Side-chain changes in a minibinder against a DUF86 domain-containing protein

This site asks a binder to handle charged and nonpolar chemistry side by side. On the target, a DUF86 domain-containing protein from Thermoactinomycetaceae, helices bearing acidic and aromatic side chains lie beside loops with hydrophobic residues, an arginine and exposed backbone. A 90-residue minibinder meets this surface mainly with its second and third helices. Every structure and binding outcome here is a computed prediction, not a measurement.

Target sequence: MIYDVDTERIEIQLDYLEQCIRVMQETLEDLTQKPGLVSFFAASRAVHIAVECVIDVGSVMIDGFIMRDPGGYLDIIDILEDEQVVPSDGTGRLKEWVRLRDRLVRRYHEVDHEELASHLKDIGVFTAYTDWVRDYLTRELGPAYPKRKEGSR

Starting binder sequence: SKIEERKAFIEEAAEKHGALVEEFEKKAEKYGVSKEELLEEAKKILNVGAQLIRRMARLVDGPEKTFEHYQRKFNEVLKAVNLLFEMIDQ

Modelled complex:
């Protein structure tokens, strides 16, 4: 095996993504029933970091598998689709999250509670992303992938 | 067609790569431990070449940017291996 894929870094980031998912799930109810700034900032930060985790995992895979160089965050998602890491019906969903992250960073005052809550209805794509990445690593690295989840399917 | 051109490239790449593997094996037998570091580096780069060929085959009908990327990387592998072979023979 000659790939130099930093699977330890990938698993650290996927674990942190899972923490972000839990925060997003916990804040979704608050954002719809009892909106406030604390819940909004917690959800906004969790979304921001979740996207950073997705992008960092993608970058580690691009480097380790010698994929083509990306032109930016959205292009990282395109490369993962081109390499069949992410299915085509997941690419658009992940790109929407990337676009929201940019607005939360650059135009944060334009994103209100209702809009954020509407995006949080697709938290599921982040869970799917972790499965897609681990499935790809299993297919490409086989026994060399030391952080495989228990009960492989 | 584009796909037929890609298939032809892959077949030629596999042929060139196989020839380099045979040459590597002869040099490893001839020089052994006296050139161990250079031989180890050549072996690593040849293994990268094998993976690039596999990826080109899997993505033969894939996006142009992706296939061209692997073509360029494979050509870089050929150059690097031949340079290492020249260094080994010195």
């Amino acid at each position: 095996m000659i790939y130099d894929v930093d699977t330890e870094r990938i698993e650290i980031q996927l674990d942190y993504l899972e923490q972000c998912i839990r925060v997003m799930q916990e804040t979704l109810e608050d954002l719809t029933q009892k909106p406030g700034l604390v819940s909004f900032f917690a959800a906004s930060r969790a979304v921001h970091i979740a996207v950073e985790c997705v992008i960092d995992v993608g970058s580690v895979m691009i480097d380790g598998f010698i994929m083509r160089d990306p032109g930016g965050y959205l292009d990282i998602i395109d490369i993962l689709e081109d390499e069949q890491v992410v299915p085509s019906d997941g690419t658009g969903r992940l790109k929407e999250w990337v676009r929201l992250r940019d607005r939360l960073v650059r135009r944060y005052h334009e994103v209100d509670h209702e809009e954020l809550a509407s995006h949080l209805k697709d938290i599921g794509v982040f869970t799917a992303y972790t499965d897609w990445v681990r499935d790809y690593l299993t297919r490409e690295l086989g026994p060399a992938y030391p952080k495989r989840k228990e009960g492989s399917r | 067609s584009k796909i037929e051109e890609r298939k032809a490239f892959i077949e030629e790449a596999a042929e060139k790569h196989g020839a380099l593997v045979e040459e590597f094996e002869k040099k490893a037998e001839k020089y052994g431990v006296s050139k161990e570091e250079l031989l180890e580096e050549a072996k690593k780069i040849l293994n990268v070449g094998a993976q690039l060929i596999r990826r080109m085959a899997r993505l033969v009908d894939g996006p142009e940017k992706t296939f061209e990327h692997y073509q360029r990387k494979f050509n870089e592998v050929l150059k690097a291996v031949n340079l290492l072979f020249e260094m080994i023979d010195q």

Each design makes one change to the incumbent, the best binder so far, and is compared with it.

Design 1. R55->K. In binder helix 2, R55 forms salt bridges with target E83 and E140, hydrogen bonds to Y3 and Y136, and packs against Y3 and F65. Predicted binding is essentially unchanged, and the starting binder remains the incumbent. Lysine keeps only the links to E83 and Y136, which suggests that a positive charge here matters more than arginine's full set of contacts.

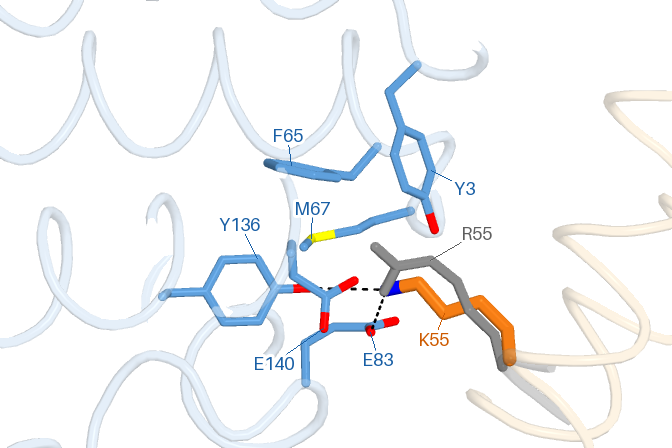
R55->K near target Y3, F65, E83, Y136 and E140, with the old side chain gray, the new one orange and target residues blue. Each close-up shows one of several predicted models, with close polar atoms joined by dashes; the discussion ignores those that don't recur across predictions.

Design 2. R55->L. The same arginine, lying between target E83 and E140, gives way to a nonpolar residue. The change is predicted to diminish binding and is dropped. Leucine only grazes target Y3. It can neither pair with carboxylates nor donate a side-chain hydrogen bond, which probably accounts for the loss.

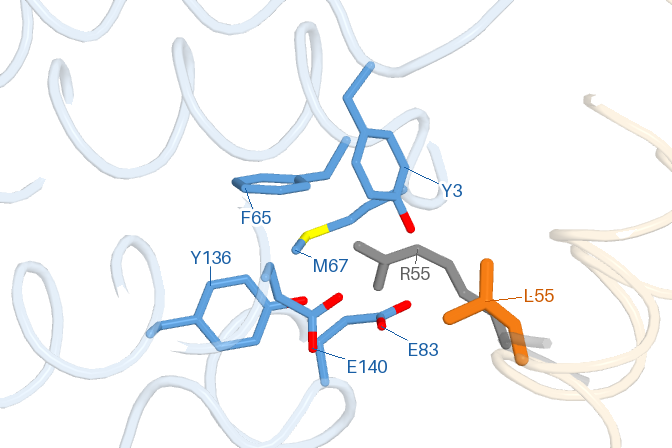
R55->L with target Y3, F65, E83, Y136 and E140.

Design 3. H69->Y. In binder helix 3, H69 hydrogen bonds to the backbone of target I66 and rests against M67 and R68. The calculation strongly disfavors tyrosine, so histidine stays. No reliable bound arrangement emerges, leaving no new contacts to interpret. The larger ring may not fit so close to the loop.

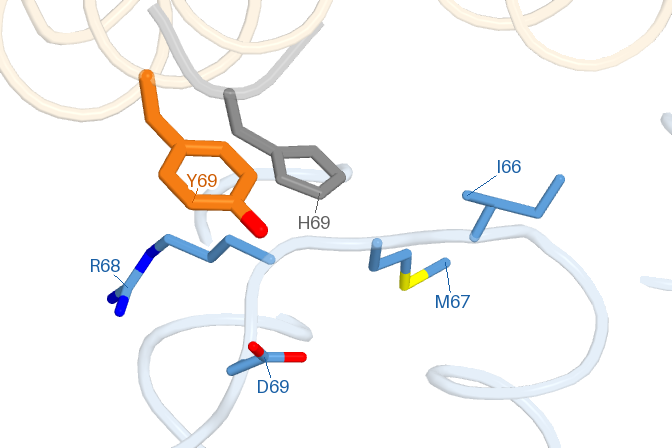
H69->Y beside target I66, M67, R68 and D69.

Design 4. Q51->A. Binder Q51, in helix 2, packs against target I2 and Y3 and hydrogen bonds to Y3. Predicted binding holds about level, and the incumbent stands. Alanine hardly reaches either residue, and binder R55 stops packing on Y3. Glutamine's contacts with the target's N-terminus apparently contribute little.

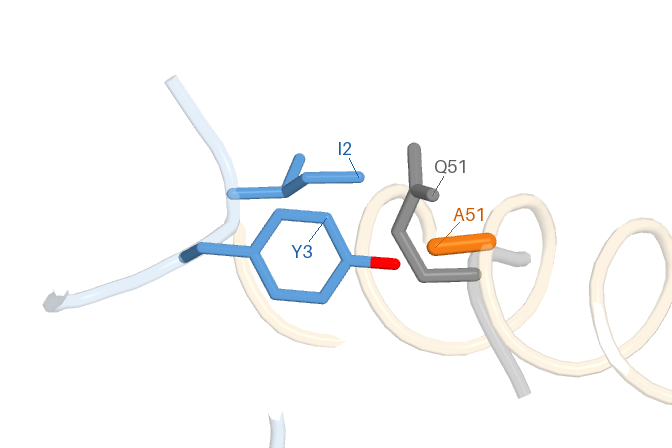
Q51->A next to target I2 and Y3.

Design 5. T66->N. Binder T66, in helix 3, makes only glancing contact with target R68, D82 and E83. Asparagine is predicted to boost binding, and this design becomes the incumbent. N66 packs against D82, while binder Q51 loses its packing on I2. A short polar amide plausibly reaches this charged patch better than a branched threonine.

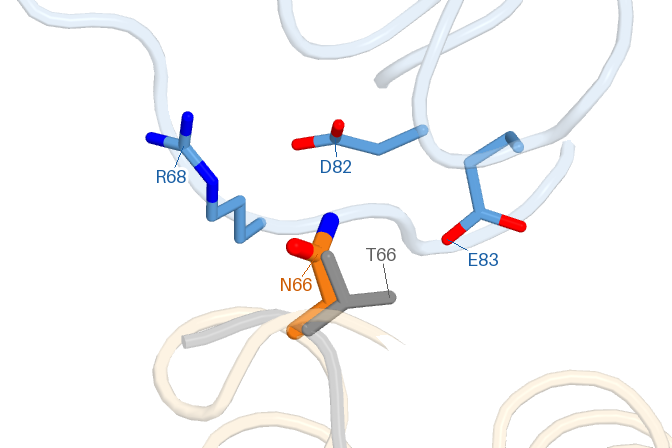
T66->N among target R68, D82 and E83.

Design 6. Y70->R. Binder Y70, also in helix 3, packs against target E83 and hydrogen bonds to it. The calculation favors the change, which is carried forward. Arginine forms a salt bridge with E83 and hydrogen bonds to the backbone of target F65 and I66, so its guanidinium likely helps by serving the acid and the loop together. Elsewhere, binder L52 now packs on I66 and L59 on E83, and N66 trades its D82 packing for a hydrogen bond to R68. Hydrogen bonds from binder R55 to Y3 and from H69 to the I66 backbone disappear.

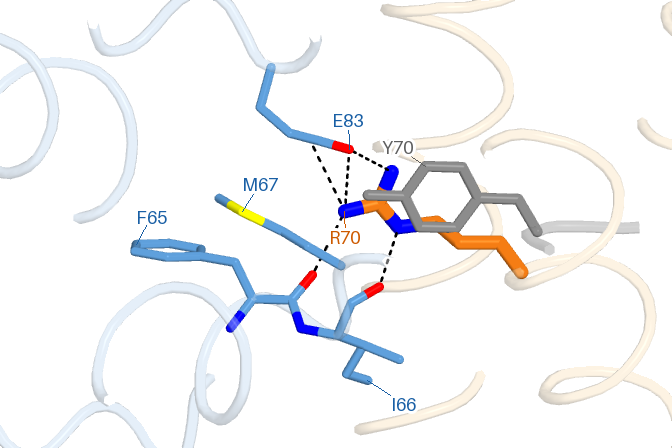
Y70->R with target F65, I66, M67 and E83.

Design 7. R70->K. Binder R70 links target E83 to the backbone of F65 and I66. Lysine is disfavored by the calculation, and arginine is retained. The E83 salt bridge survives, but the backbone hydrogen bonds do not. Also lost are hydrogen bonds that the incumbent makes from binder R54 to Y3 and from N66 to D82. Charge alone seems insufficient here without arginine's broad array of donors.

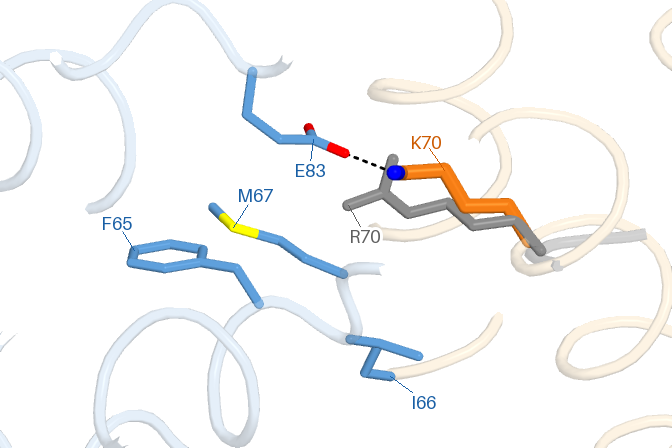
R70->K with target F65, I66, M67 and E83.

Design 8. E29->K. Binder E29 sits in helix 1 and has no persistent contact with the target. The charge reversal leaves predicted binding about the same and is not adopted. Lysine is likewise out of contact, the probable reason for the neutral result. The model does lose the hydrogen bond from binder R54 to Y3 and the salt bridge from R55 to E83, at no evident cost.

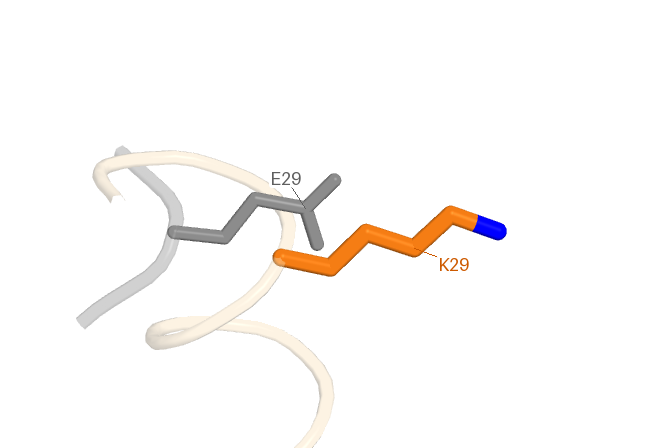
E29->K, with no target residue near enough to be drawn.

Design 9. R55->E. In the incumbent, binder R55 pairs with target E83 and E140, hydrogen bonds to Y136 and packs on F65. Glutamate is predicted to diminish binding sharply and is discarded. Only its F65 packing remains. Binder Q51 gains contact with I66, but L59, P63 and K65 lose their packing on E83, D82 and R68, respectively. A negative charge between target carboxylates probably repels them and unsettles the surrounding interface.

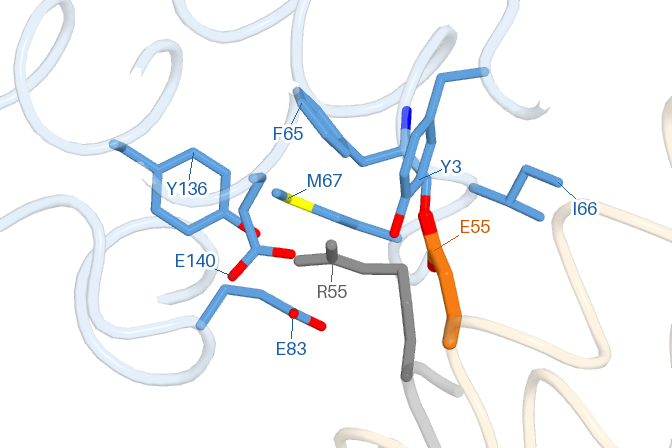
R55->E amid target Y3, F65, E83, Y136 and E140.

Design 10. Q51->Y. Binder Q51 now packs only on target Y3. Tyrosine is favored by the calculation and enters the incumbent. It packs against target F65 and I66 and hydrogen bonds to the F65 backbone, although binder R54 loses its hydrogen bond to Y3. Given that alanine is neutral here, the gain probably comes from reaching a hydrophobic patch that the smaller residues leave underused.

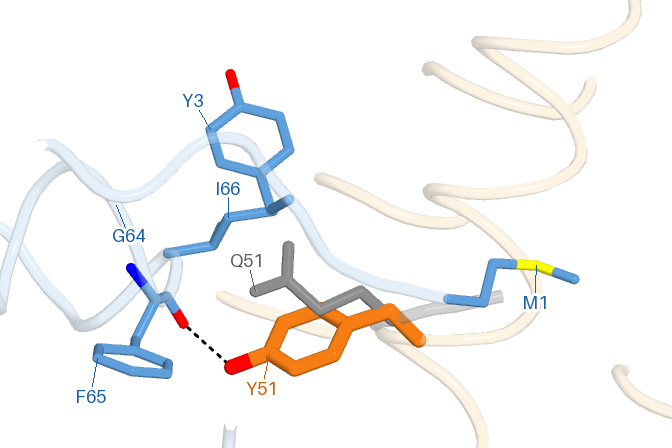
Q51->Y near target M1, Y3, F65 and I66.

Design 11. N66->Q. Binder N66 hydrogen bonds to target R68 and D82 and packs on R68. Lengthening it by one methylene is predicted to diminish binding greatly, so asparagine stays. Glutamine hydrogen bonds to the R68 backbone and packs against R68, D82 and E83, while binder Y51 gains packing on I2. The D82 hydrogen bond is gone, but the contacts do not readily explain so large a drop. The longer chain may fit awkwardly.

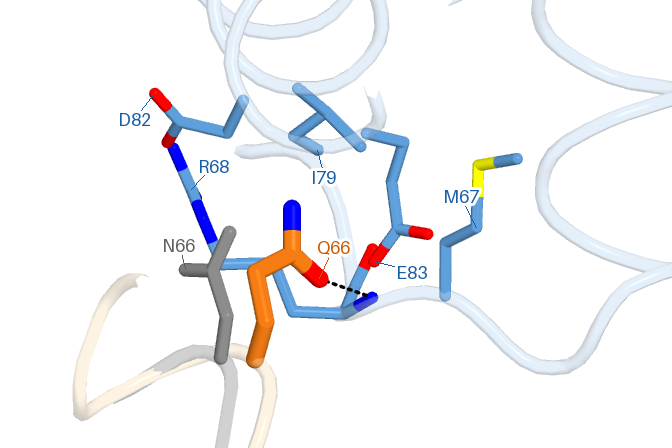
N66->Q with target M67, R68, I79, D82 and E83.

Design 12. K65->D. Binder K65, in helix 3, just brushes target R68, a residue of like charge. The calculation disfavors aspartate, and lysine is kept. D65 also scarcely touches R68 and forms no salt bridge. The contacts leave the decline unexplained, although added negative charge may suit this largely acidic site poorly.

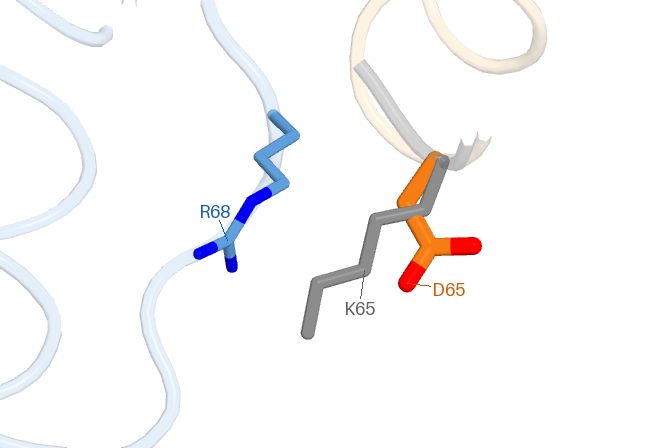
K65->D beside target R68.

Design 13. N66->Y. Binder N66, hydrogen bonded to target R68 and D82, is replaced by an aromatic residue. The change is heavily disfavored by the calculation and is not kept. Tyrosine retains those hydrogen bonds and packs against M67, R68, I79, D82 and E83, while binder Y51 and R70 gain packing on I2 and I66. However, binder R55 loses its hydrogen bond to Y136, H69 its bond to the M67 backbone, and P63 its packing on D82. Together with glutamine, this suggests a size limit beyond which extra contacts cannot compensate for poor fit.

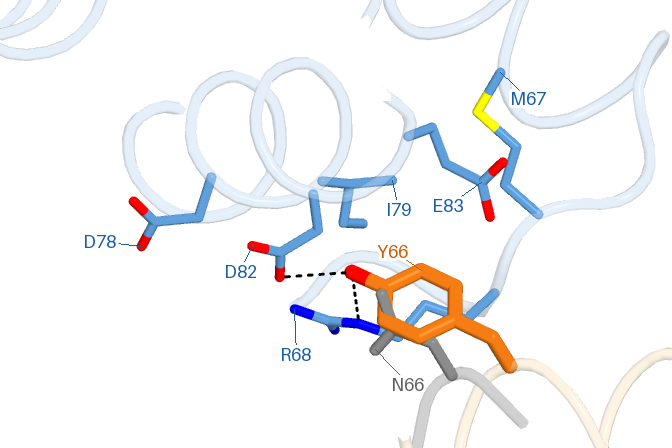
N66->Y among target M67, R68, I79, D82 and E83.

Design 14. R55->K. The first change returns, now in a binder carrying Y51, N66 and R70, where R55 pairs with target E83 and E140 and hydrogen bonds to Y136. This time lysine is predicted to boost binding, and it joins the incumbent. K55 keeps the links to E140 and Y136 and releases E83, and binder Y51 gains packing on I2. With R70 now pairing with E83, a slimmer cation directed at E140 may fit better. That would explain why the change is neutral in the starting binder, though no design isolates the responsible neighbor.

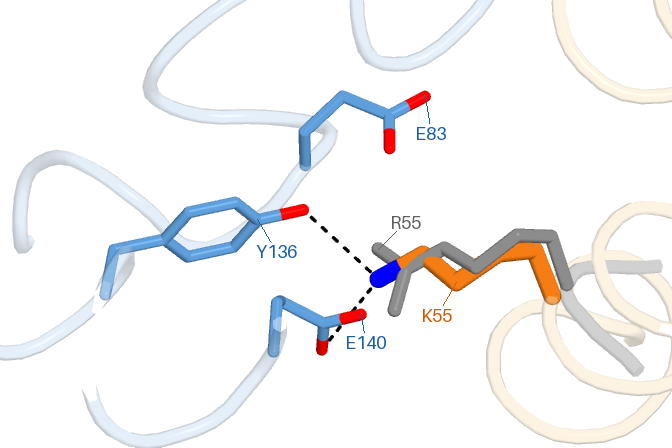
R55->K with target E83, Y136 and E140.

Design 15. R58->K. Binder R58, in helix 2, forms a salt bridge with target E140. The calculation shows no real preference, and the incumbent stands. Lysine preserves the salt bridge, while binder Y51 loses its packing on I2. Either cation seems adequate here.

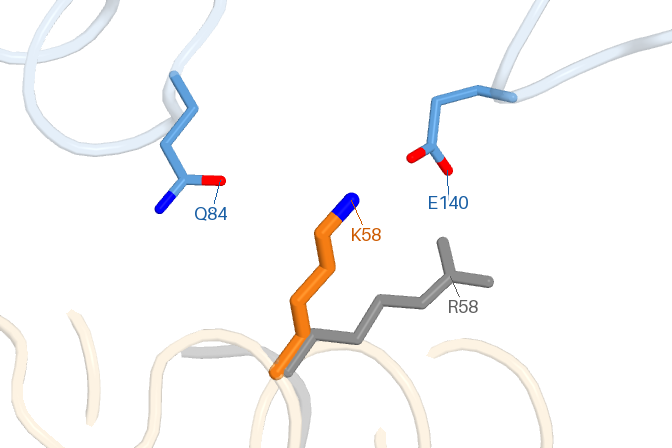
R58->K near target Q84 and E140.

The best binder overall is design 14, which carries Q51->Y/R55->K/T66->N/Y70->R. It is predicted to bind far better than the starting binder, and its interface is modelled with confidence.

Final binder sequence: SKIEERKAFIEEAAEKHGALVEEFEKKAEKYGVSKEELLEEAKKILNVGAYLIRKMARLVDGPEKNFEHRQRKFNEVLKAVNLLFEMIDQ

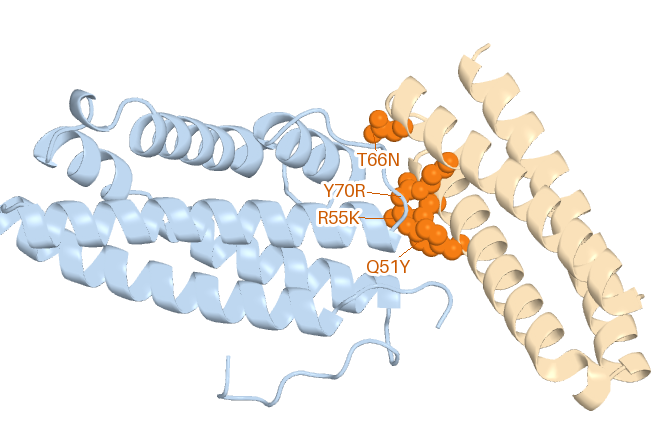
The final complex, with the target pale blue, the binder pale orange and the side chains that differ from the start as orange spheres.

The predictions favor a binder that meets this target's acids with positive charge and fits closely along its F65 to R68 stretch. Binder positions 54, 55 and 58 present cations to target E140, with lysine preferred at 55 in the final setting and either lysine or arginine acceptable at 58. Position 70 does best with arginine, which reaches both target E83 and the F65 and I66 backbone. Tyrosine at 51 covers target I2, Y3, F65 and I66. Position 66 calls for a compact amide between target R68 and D82, and histidine suits 69, against the loop. Binder L52, L59, P63 and K73 add packing but are untested.

The calculations argue against leucine and especially glutamate at binder position 55, aspartate at 65, glutamine or tyrosine at 66, tyrosine at 69 and lysine at 70. On this surface they favor well-placed charge and a good fit over simply adding contacts.